# Changing a minibinder against a Fonsecaea ABM domain-containing protein

The target was an ABM domain-containing protein from Fonsecaea.

Target sequence: MSSSSRVPDRFMIHVNLYFAPEHVPVALEACKTLFEEIWKDPRVDFCQIVQDANEPGTIRIQEAWNASRQYLEEVQIHKSYYGPYLKATEHLWIKPRESHVSLVQNHFWM

Starting binder sequence: SKEEAEKRFKKIKRRLIKDLKEAIKNGKSSLSDLHVVFMKYKNETMRAFSADVELALEYARELKKEVLKIYDELNQ

Predicted complex (target, then binder):
């Protein structure tokens, strides 16, 4: 008998972007434009863009998705609206961005 | 009860709609502007219904739908 374990079709993405502090206003504007495209997607519960409290050049993004990892990898990352965001920000990164995906198994919101 | 939860959520949703309209009246009508209002009421909803996370998430999704509906009407 084959059995399969279902992983919830829900994940979180945490992104860290690293800029010189003087470039944060331009970077935030580009991120806001991308965020408006992402948050319109019915699969997204919320998206949040914050500046690190201690590192003024660091932007952290959180996205909560009701979608599979396969959807992220095969569909979402190919969306054309990432293009303008990358063009505006990538040359300003002072080190490579970080992206971390977490699977939602059991959680309690507080 | 389910009826009490619905009544409580409808009050939150009504306040969201009021604040969205006030933001728009004050010239804050970008999707990013309206998202600030959404987050306030999404957080209130998550706290109010913290004993039932799936219900709280469903209600938060209803708030998002309302924001996007109002935004789309602005841009029609």

All structures and binding effects here were computed, and none was measured.

## Binder helices 2 and 3

Trial 1 changed binder Lys42 to Tyr, and predicted binding improved. On helix 2, the lysine had only grazed target Phe46 and Trp109, whereas the tyrosine packed against both. A ring probably suited these aromatic neighbors better than a charged chain. Although the binder's Glu54 salt bridge and Leu68 packing were lost, this became the running best.

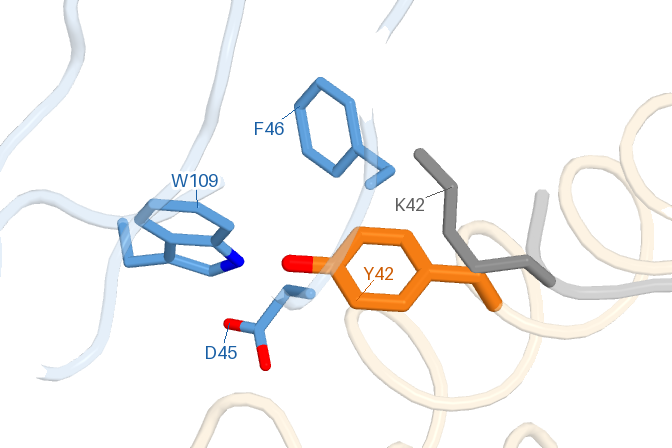
Lys42 to Tyr near target Asp45, Phe46 and Trp109, with the old side chain gray, the new one orange and target residues blue. Throughout, dashed lines are the polar contacts of just the one model drawn; the discussion ignores those that don't recur across predictions.

In trial 2, Glu54 to Ala and Leu68 to Phe, both on helix 3, shifted predicted binding favorably. Position 54 traded contact with target Val7 for Ser5. Phe68 settled against target Trp39 and Lys40, which leucine had hardly reached, and binder Tyr42 gained a hydrogen bond to target Asp45. The fuller packing was a plausible cause, though neither change was tested alone. Both were kept.

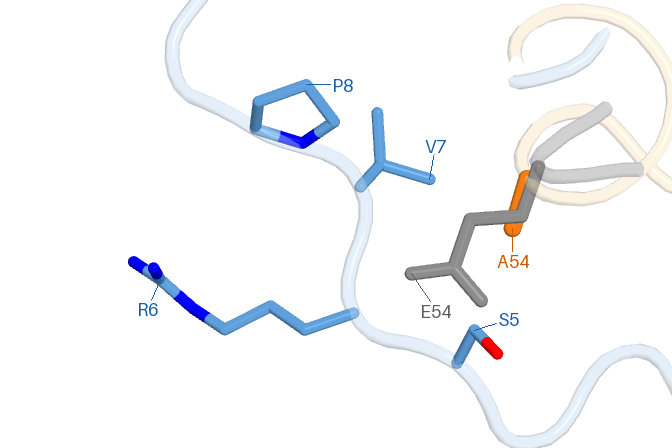
Glu54 to Ala beside target Ser5, Arg6, Val7 and Pro8.

Trial 3 combined Ala54 to Arg, Leu57 to Gln and Phe68 to Glu on helix 3, and produced far looser predicted binding than the running best. The old residues had rested on target Ser5, on Pro8 and Arg10, and on Trp39 and Lys40, respectively. The variant could not be placed reliably, so its contacts were unknown. Making all those nonpolar side chains polar may have cost too much packing, and none was kept.

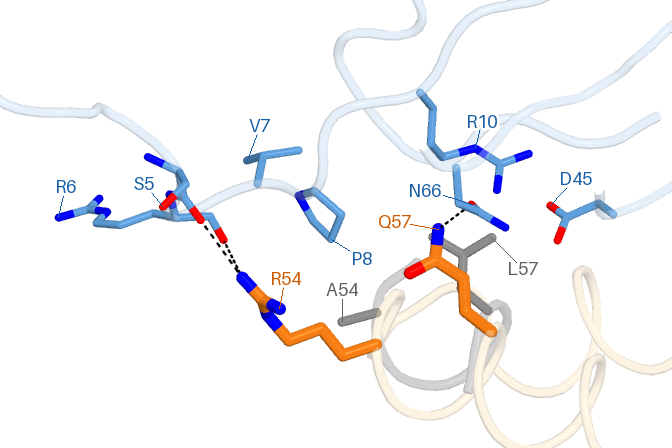
Leu57 to Gln and Ala54 to Arg near target Ser5, Pro8 and Arg10.

## The binder's loops and the helices that follow them

Trial 4 tested Asp52 to Ala, and predicted binding worsened greatly. Neither side chain held a steady target contact from this loop. Elsewhere, binder Tyr42 let go of target Asp45, while binder Arg61 paired with Asp45 and Asn66 but came near the like-charged Arg10. The contacts gave no clear explanation, though aspartate may have stabilized the start of helix 3. Asp52 stayed.

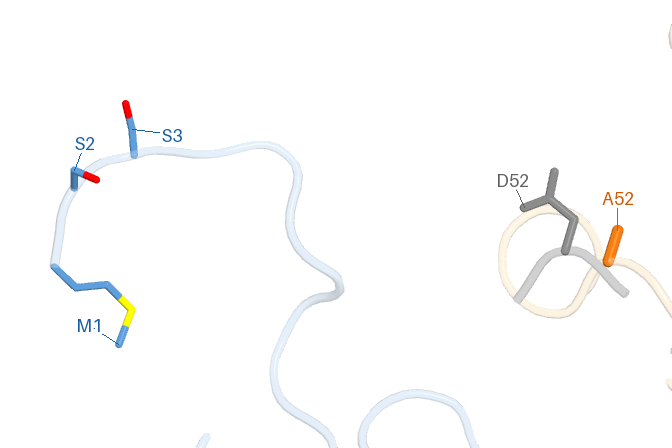
Asp52 to Ala with target Met1, Ser2 and Ser3.

Predicted binding was preserved in trial 5 under Ser30 to Thr, in the loop before helix 2. Both small hydroxyl side chains only brushed target Glu36, so the extra methyl group apparently added nothing. The running best kept serine.

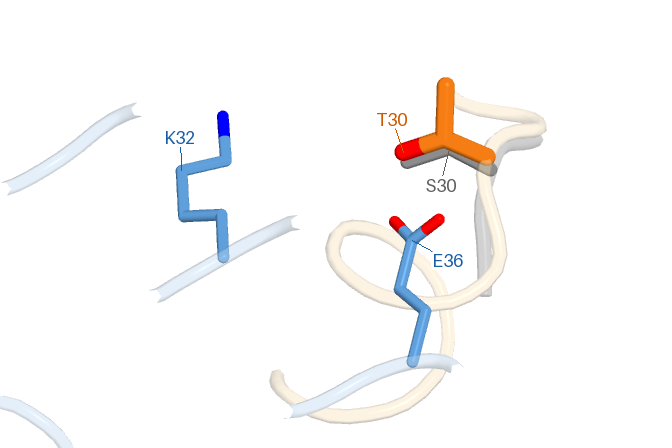
Ser30 to Thr near target Lys32 and Glu36.

In trial 6, His35 to Tyr, Leu55 to Val and Glu58 to Val shifted predicted binding unfavorably. On helix 2, His35 had packed against target Trp39 and Cys47 and hydrogen-bonded to the Cys47 backbone. Tyrosine kept that bond and lay against target Phe35, Trp39 and Phe46. Neither valine, on helix 3, engaged the target, and Glu58's faint contact with target Met1 disappeared, as did the hydrogen bond from binder Tyr42. The larger ring or valine's weaker helix preference could have been responsible. All were dropped.

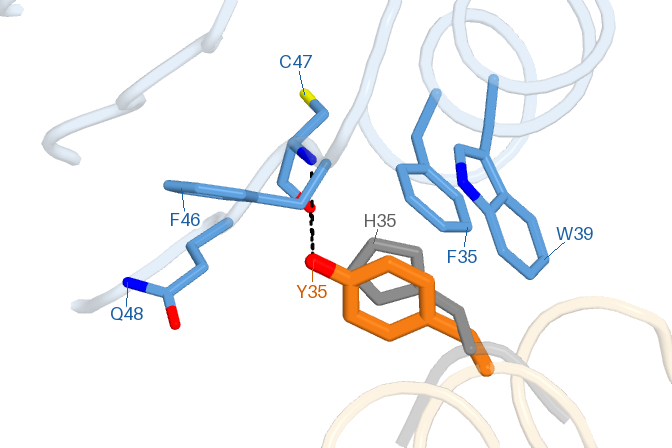
His35 to Tyr among target Phe35, Trp39, Phe46 and Cys47.

Trial 7 brought together His35 to Gly, Phe68 to Leu and Asp72 to Lys, giving much looser predicted binding and no trustworthy complex. Asp72, on helix 3, had made no lasting target contact, but both replaced rings had packed on target Trp39. Glycine also could not supply histidine's side-chain hydrogen bond. Those losses were the likelier causes, and the running best stood.

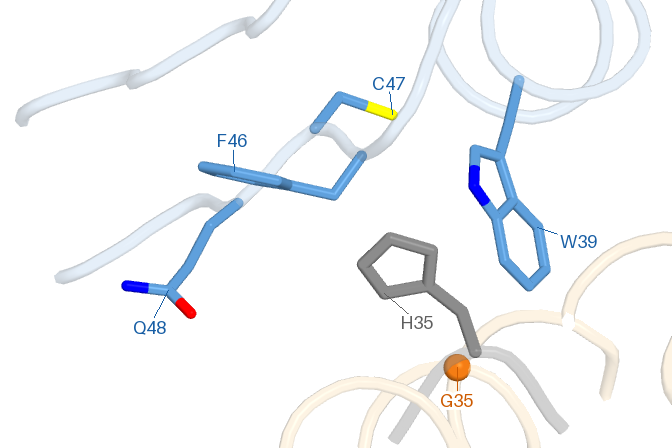
His35 to Gly near target Trp39, Phe46, Cys47 and Gln48.

## Around target Arg10 and Trp39

Trial 8 tested Asn43 to Gln, Ala54 to Glu and Leu57 to Tyr, and predicted binding improved. Position 43, on helix 2, had no steady target contact before or after, and the restored Glu54 gave up alanine's contact with target Ser5. Tyr57 packed on target Arg10, where leucine had met both Pro8 and Arg10. An aromatic ring can pair well with arginine's flat, charged end, but its share of the gain was not isolated. All three changes were carried forward, despite binder Tyr42 losing its hydrogen bond to target Asp45.

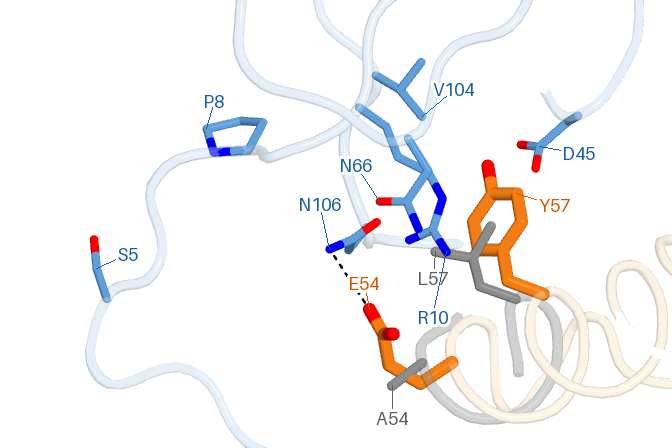
Leu57 to Tyr and Ala54 to Glu near target Ser5, Pro8 and Arg10.

Under Ser30 to Glu, Met39 to Tyr and Tyr57 to Leu in trial 9, predicted binding was about the same. Glu30 formed a salt bridge with target Lys32. Tyr39, on helix 2, kept methionine's contact with target Phe46 and added packing and a hydrogen bond to Gln48, while Leu57 again reached target Pro8. However, binder Ser32 lost its hydrogen bonds to target Glu36, and binder Leu31 left target Lys40. Gains and losses may have canceled, and nothing was adopted.

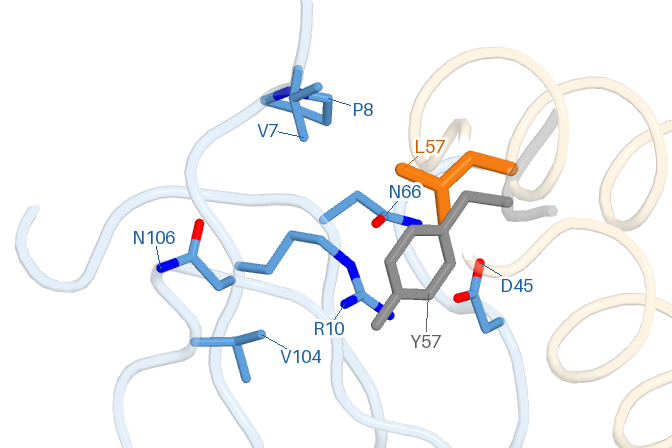
Tyr57 to Leu beside target Val7, Pro8 and Arg10.

In trial 10, Phe68 to Trp alone shifted predicted binding unfavorably. Tryptophan still packed on target Trp39 and Lys40, but binder Leu31 slipped from Lys40 toward target Phe35, and binder Ser32 lost its hydrogen bonds to target Glu36. The bigger ring seemed to displace the start of helix 2, so Phe68 remained.

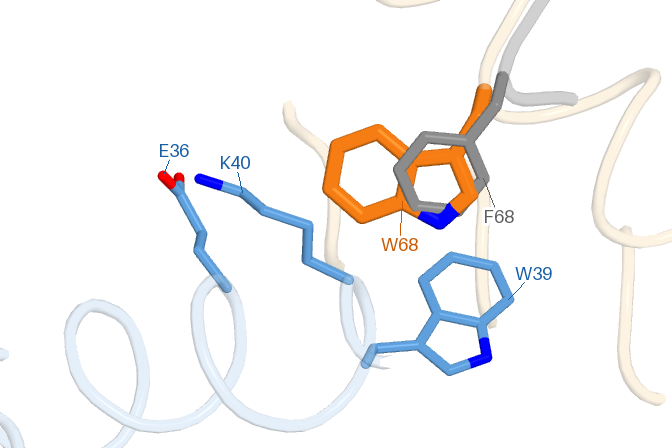
Phe68 to Trp beside target Glu36, Trp39 and Lys40.

Trial 11, Ser50 to Asn, produced predicted binding roughly equivalent to the running best. Serine had made no steady target contact from the loop before helix 3, while asparagine hydrogen-bonded to the backbone of target Trp109. Such a peripheral bond may do little more than replace one to water. The change was not kept.

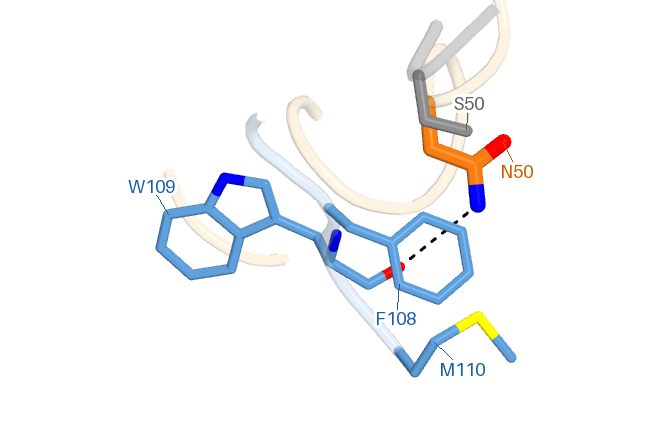
Ser50 to Asn near target Phe108, Trp109 and Met110.

Trial 12 tested Ser32 to Lys on helix 2, and predicted binding worsened. Serine had packed on target Lys32 and Glu36, hydrogen-bonding to Glu36 through both backbone and side chain. The new lysine lost all this and lay against target Phe35, forming no salt bridge with Glu36. The site appeared to prefer a short hydrogen-bond donor, and serine stayed.

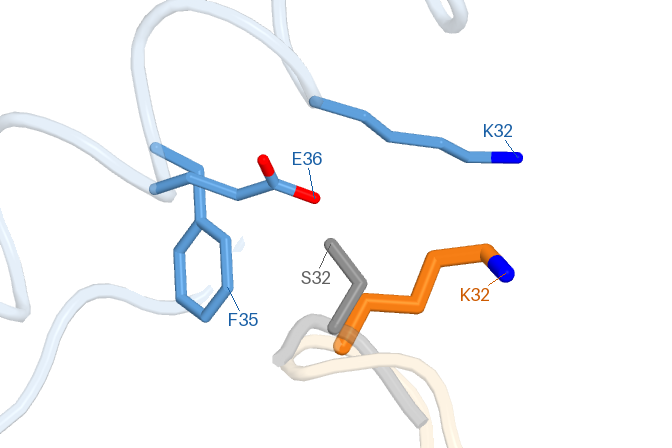
Binder Ser32 to Lys near target Lys32, Phe35 and Glu36.

Predicted binding was severely impaired in trial 13 under Phe38 to Trp and Lys64 to Glu, with no dependable placement on the target. Phe38, on helix 2, and Lys64, on helix 3, had both packed on target Trp39. Lys64 had also hydrogen-bonded to the backbone of target Trp39, Asp41 and Val44. Glutamate cannot donate to backbone carbonyls as lysine does, making it a strong suspect, although tryptophan might also have crowded the site. Both were discarded.

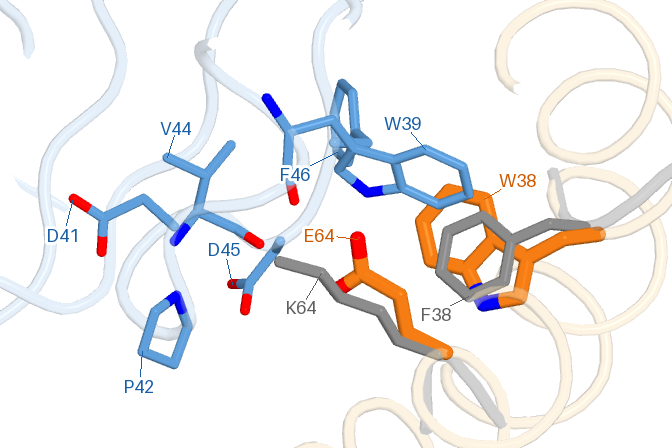
Lys64 to Glu and Phe38 to Trp, laid onto the earlier design's pose, near target Trp39, Asp41 and Val44.

## The periphery and the patch around target Glu36

In trial 14, Thr45 to Val left predicted binding about where it was. Neither of these similarly shaped side chains made steady target contact from helix 2, which probably explained the indifference. Threonine was retained.

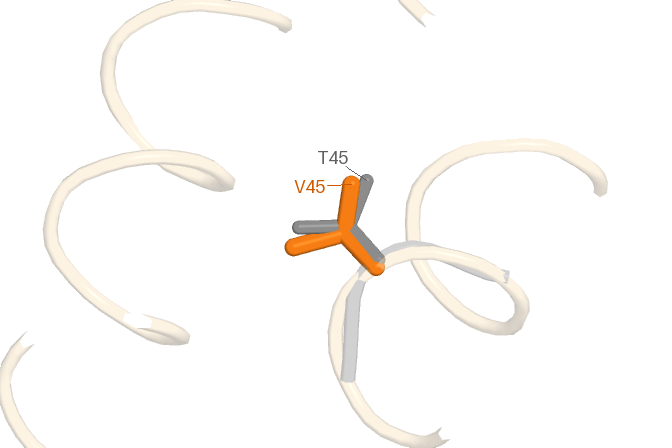
Thr45 to Val, with no target residue close enough to draw.

Trial 15 paired Val53 to Ala with Glu54 to Asp on helix 3, producing essentially equivalent predicted binding. Alanine packed on target Asn106 as valine had, and aspartate only skimmed target Arg6 and Pro8, where glutamate had held no steady contact. Side-chain length seemed to matter little here, and the running best was unchanged.

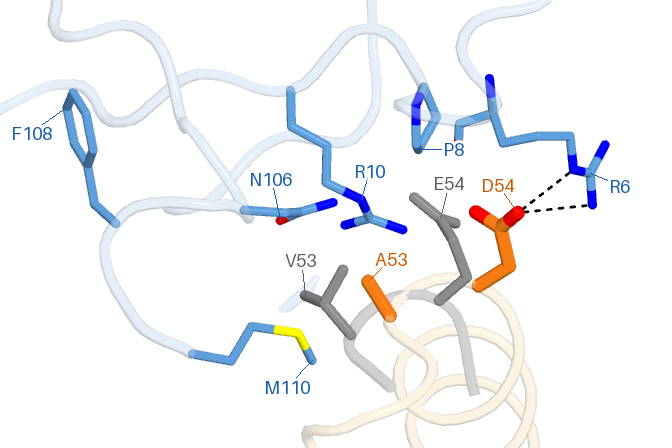
Val53 to Ala and Glu54 to Asp near target Arg6, Pro8 and Asn106.

Trial 16 tested Ser30 to Lys, Leu31 to Tyr and His35 to Phe, and predicted binding worsened sharply. No reliable complex emerged. Ser30 had contributed little contact, but Leu31, on helix 2, had fitted against target Glu36, Trp39 and Lys40. Phenylalanine also lacked histidine's means of hydrogen-bonding to target Cys47. This trial could not separate the causes, and all three changes were dropped.

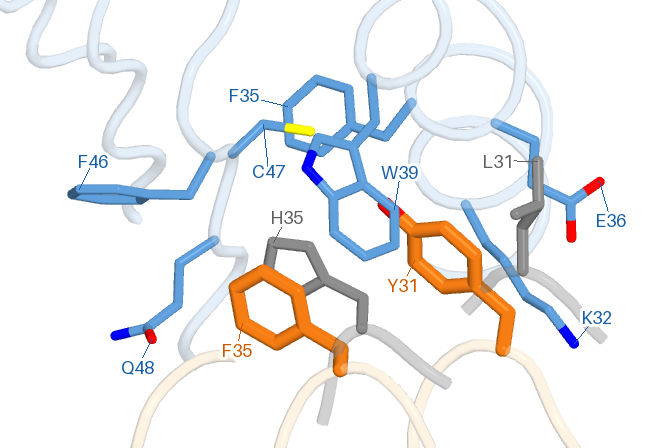
His35 to Phe and Leu31 to Tyr near target Glu36, Trp39 and Cys47.

Under Leu31 to Tyr alone, in trial 17, predicted binding was greatly impaired. Tyrosine met the same target residues as leucine, but neighboring binder Ser32 lost its hydrogen bonds to target Glu36. The ring was probably too bulky to let the helix sit close, and it could have been enough to account for the previous outcome. Leu31 stayed.

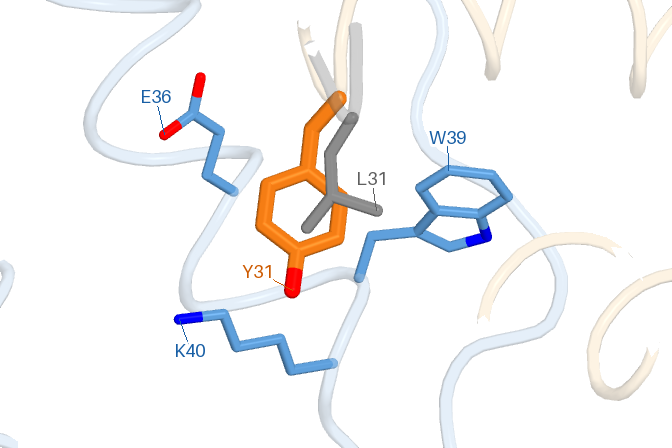
Leu31 to Tyr against target Glu36, Trp39 and Lys40.

In trial 18, Ser30 to Arg shifted predicted binding favorably. Where serine had scarcely reached target Glu36, arginine formed salt bridges with both Glu29 and Glu36. Its length and positive charge apparently suited this acidic stretch of target helix. The lysine tried earlier had come with the damaging Tyr31, so it was no fair test of charge. Arg30 joined the running best.

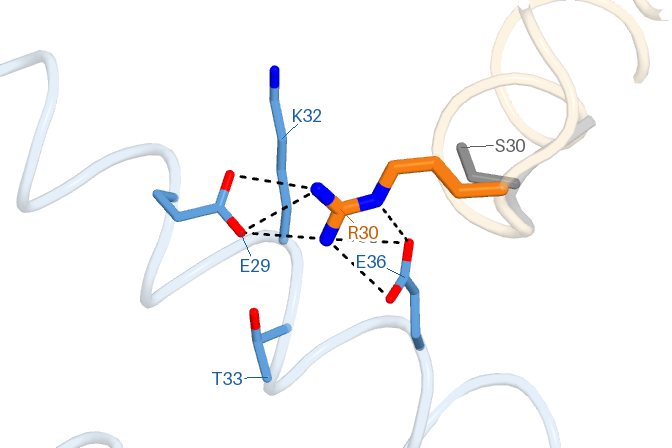
Ser30 to Arg near target Glu29, Lys32, Thr33 and Glu36.

Trial 19 combined Arg30 to Asp, Met39 to Leu and Tyr57 to Glu, producing far looser predicted binding. Asp30 exchanged arginine's salt bridges for one with target Lys32, Leu39 still packed on target Phe46, and Glu57 formed a salt bridge with target Arg10. Binder Ser32, meanwhile, lost its hold on target Glu36. The new charge pairs apparently failed to offset the losses, though no single change could be blamed. None was kept.

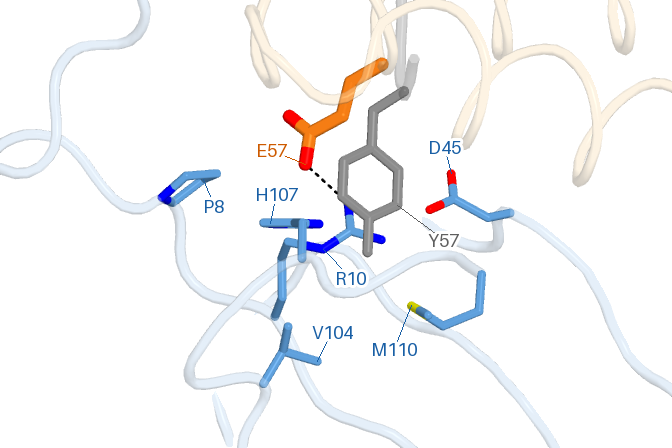
Tyr57 to Glu near target Pro8, Arg10 and Asp45.

## What the target wanted from a binder

The overall best came from trial 18 and was predicted to bind far better than the start, with a confidently modelled interface. It carried Arg30, Tyr42, Gln43, Tyr57 and Phe68, with position 54 back at its original glutamate.

Final binder sequence: SKEEAEKRFKKIKRRLIKDLKEAIKNGKSRLSDLHVVFMKYYQETMRAFSADVELAYEYARELKKEVFKIYDELNQ

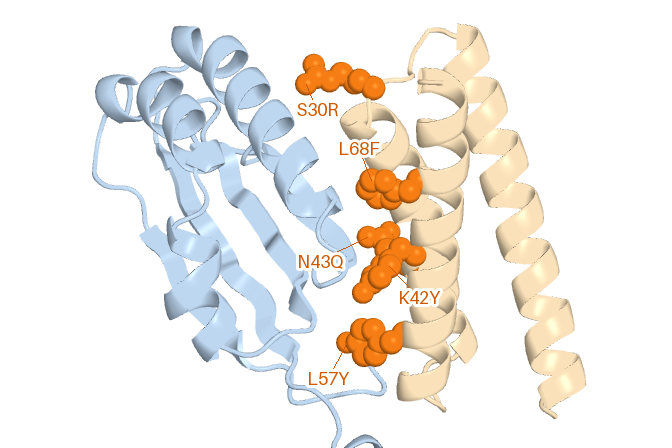
The final complex, with the target pale blue, the binder pale orange and side chains that differ from the start as orange spheres.

The predictions favored close packing around target Trp39, supplied by binder Leu31, His35, Phe38, Lys64, Val67 and Phe68. Size mattered, with leucine preferred over tyrosine at 31 and phenylalanine over tryptophan at 68. They also favored keeping the hydrogen-bond donors: small Ser32 for target Glu36, His35 for the target Cys47 backbone, and Lys64 for the target backbone at Trp39, Asp41 and Val44. The evidence for His35 and Lys64 came only from combined changes.

Around that core, the predictions favored a long, positive Arg30 facing target Glu29 and Glu36, and an aromatic Tyr42 joining binder Met39 on target Phe46. Tyr57 against target Arg10 belonged to a favorable combination, though leucine there was tolerated in another. Binder positions 45, 50, 53 and 54 accepted modest changes without predicted gain.

The predictions argued against extra bulk at binder positions 31, 32 and 68, against removing Asp52 just because it lacked target contacts, and against assuming that a new salt bridge would pay for disturbing the fit around target Glu36 and Trp39.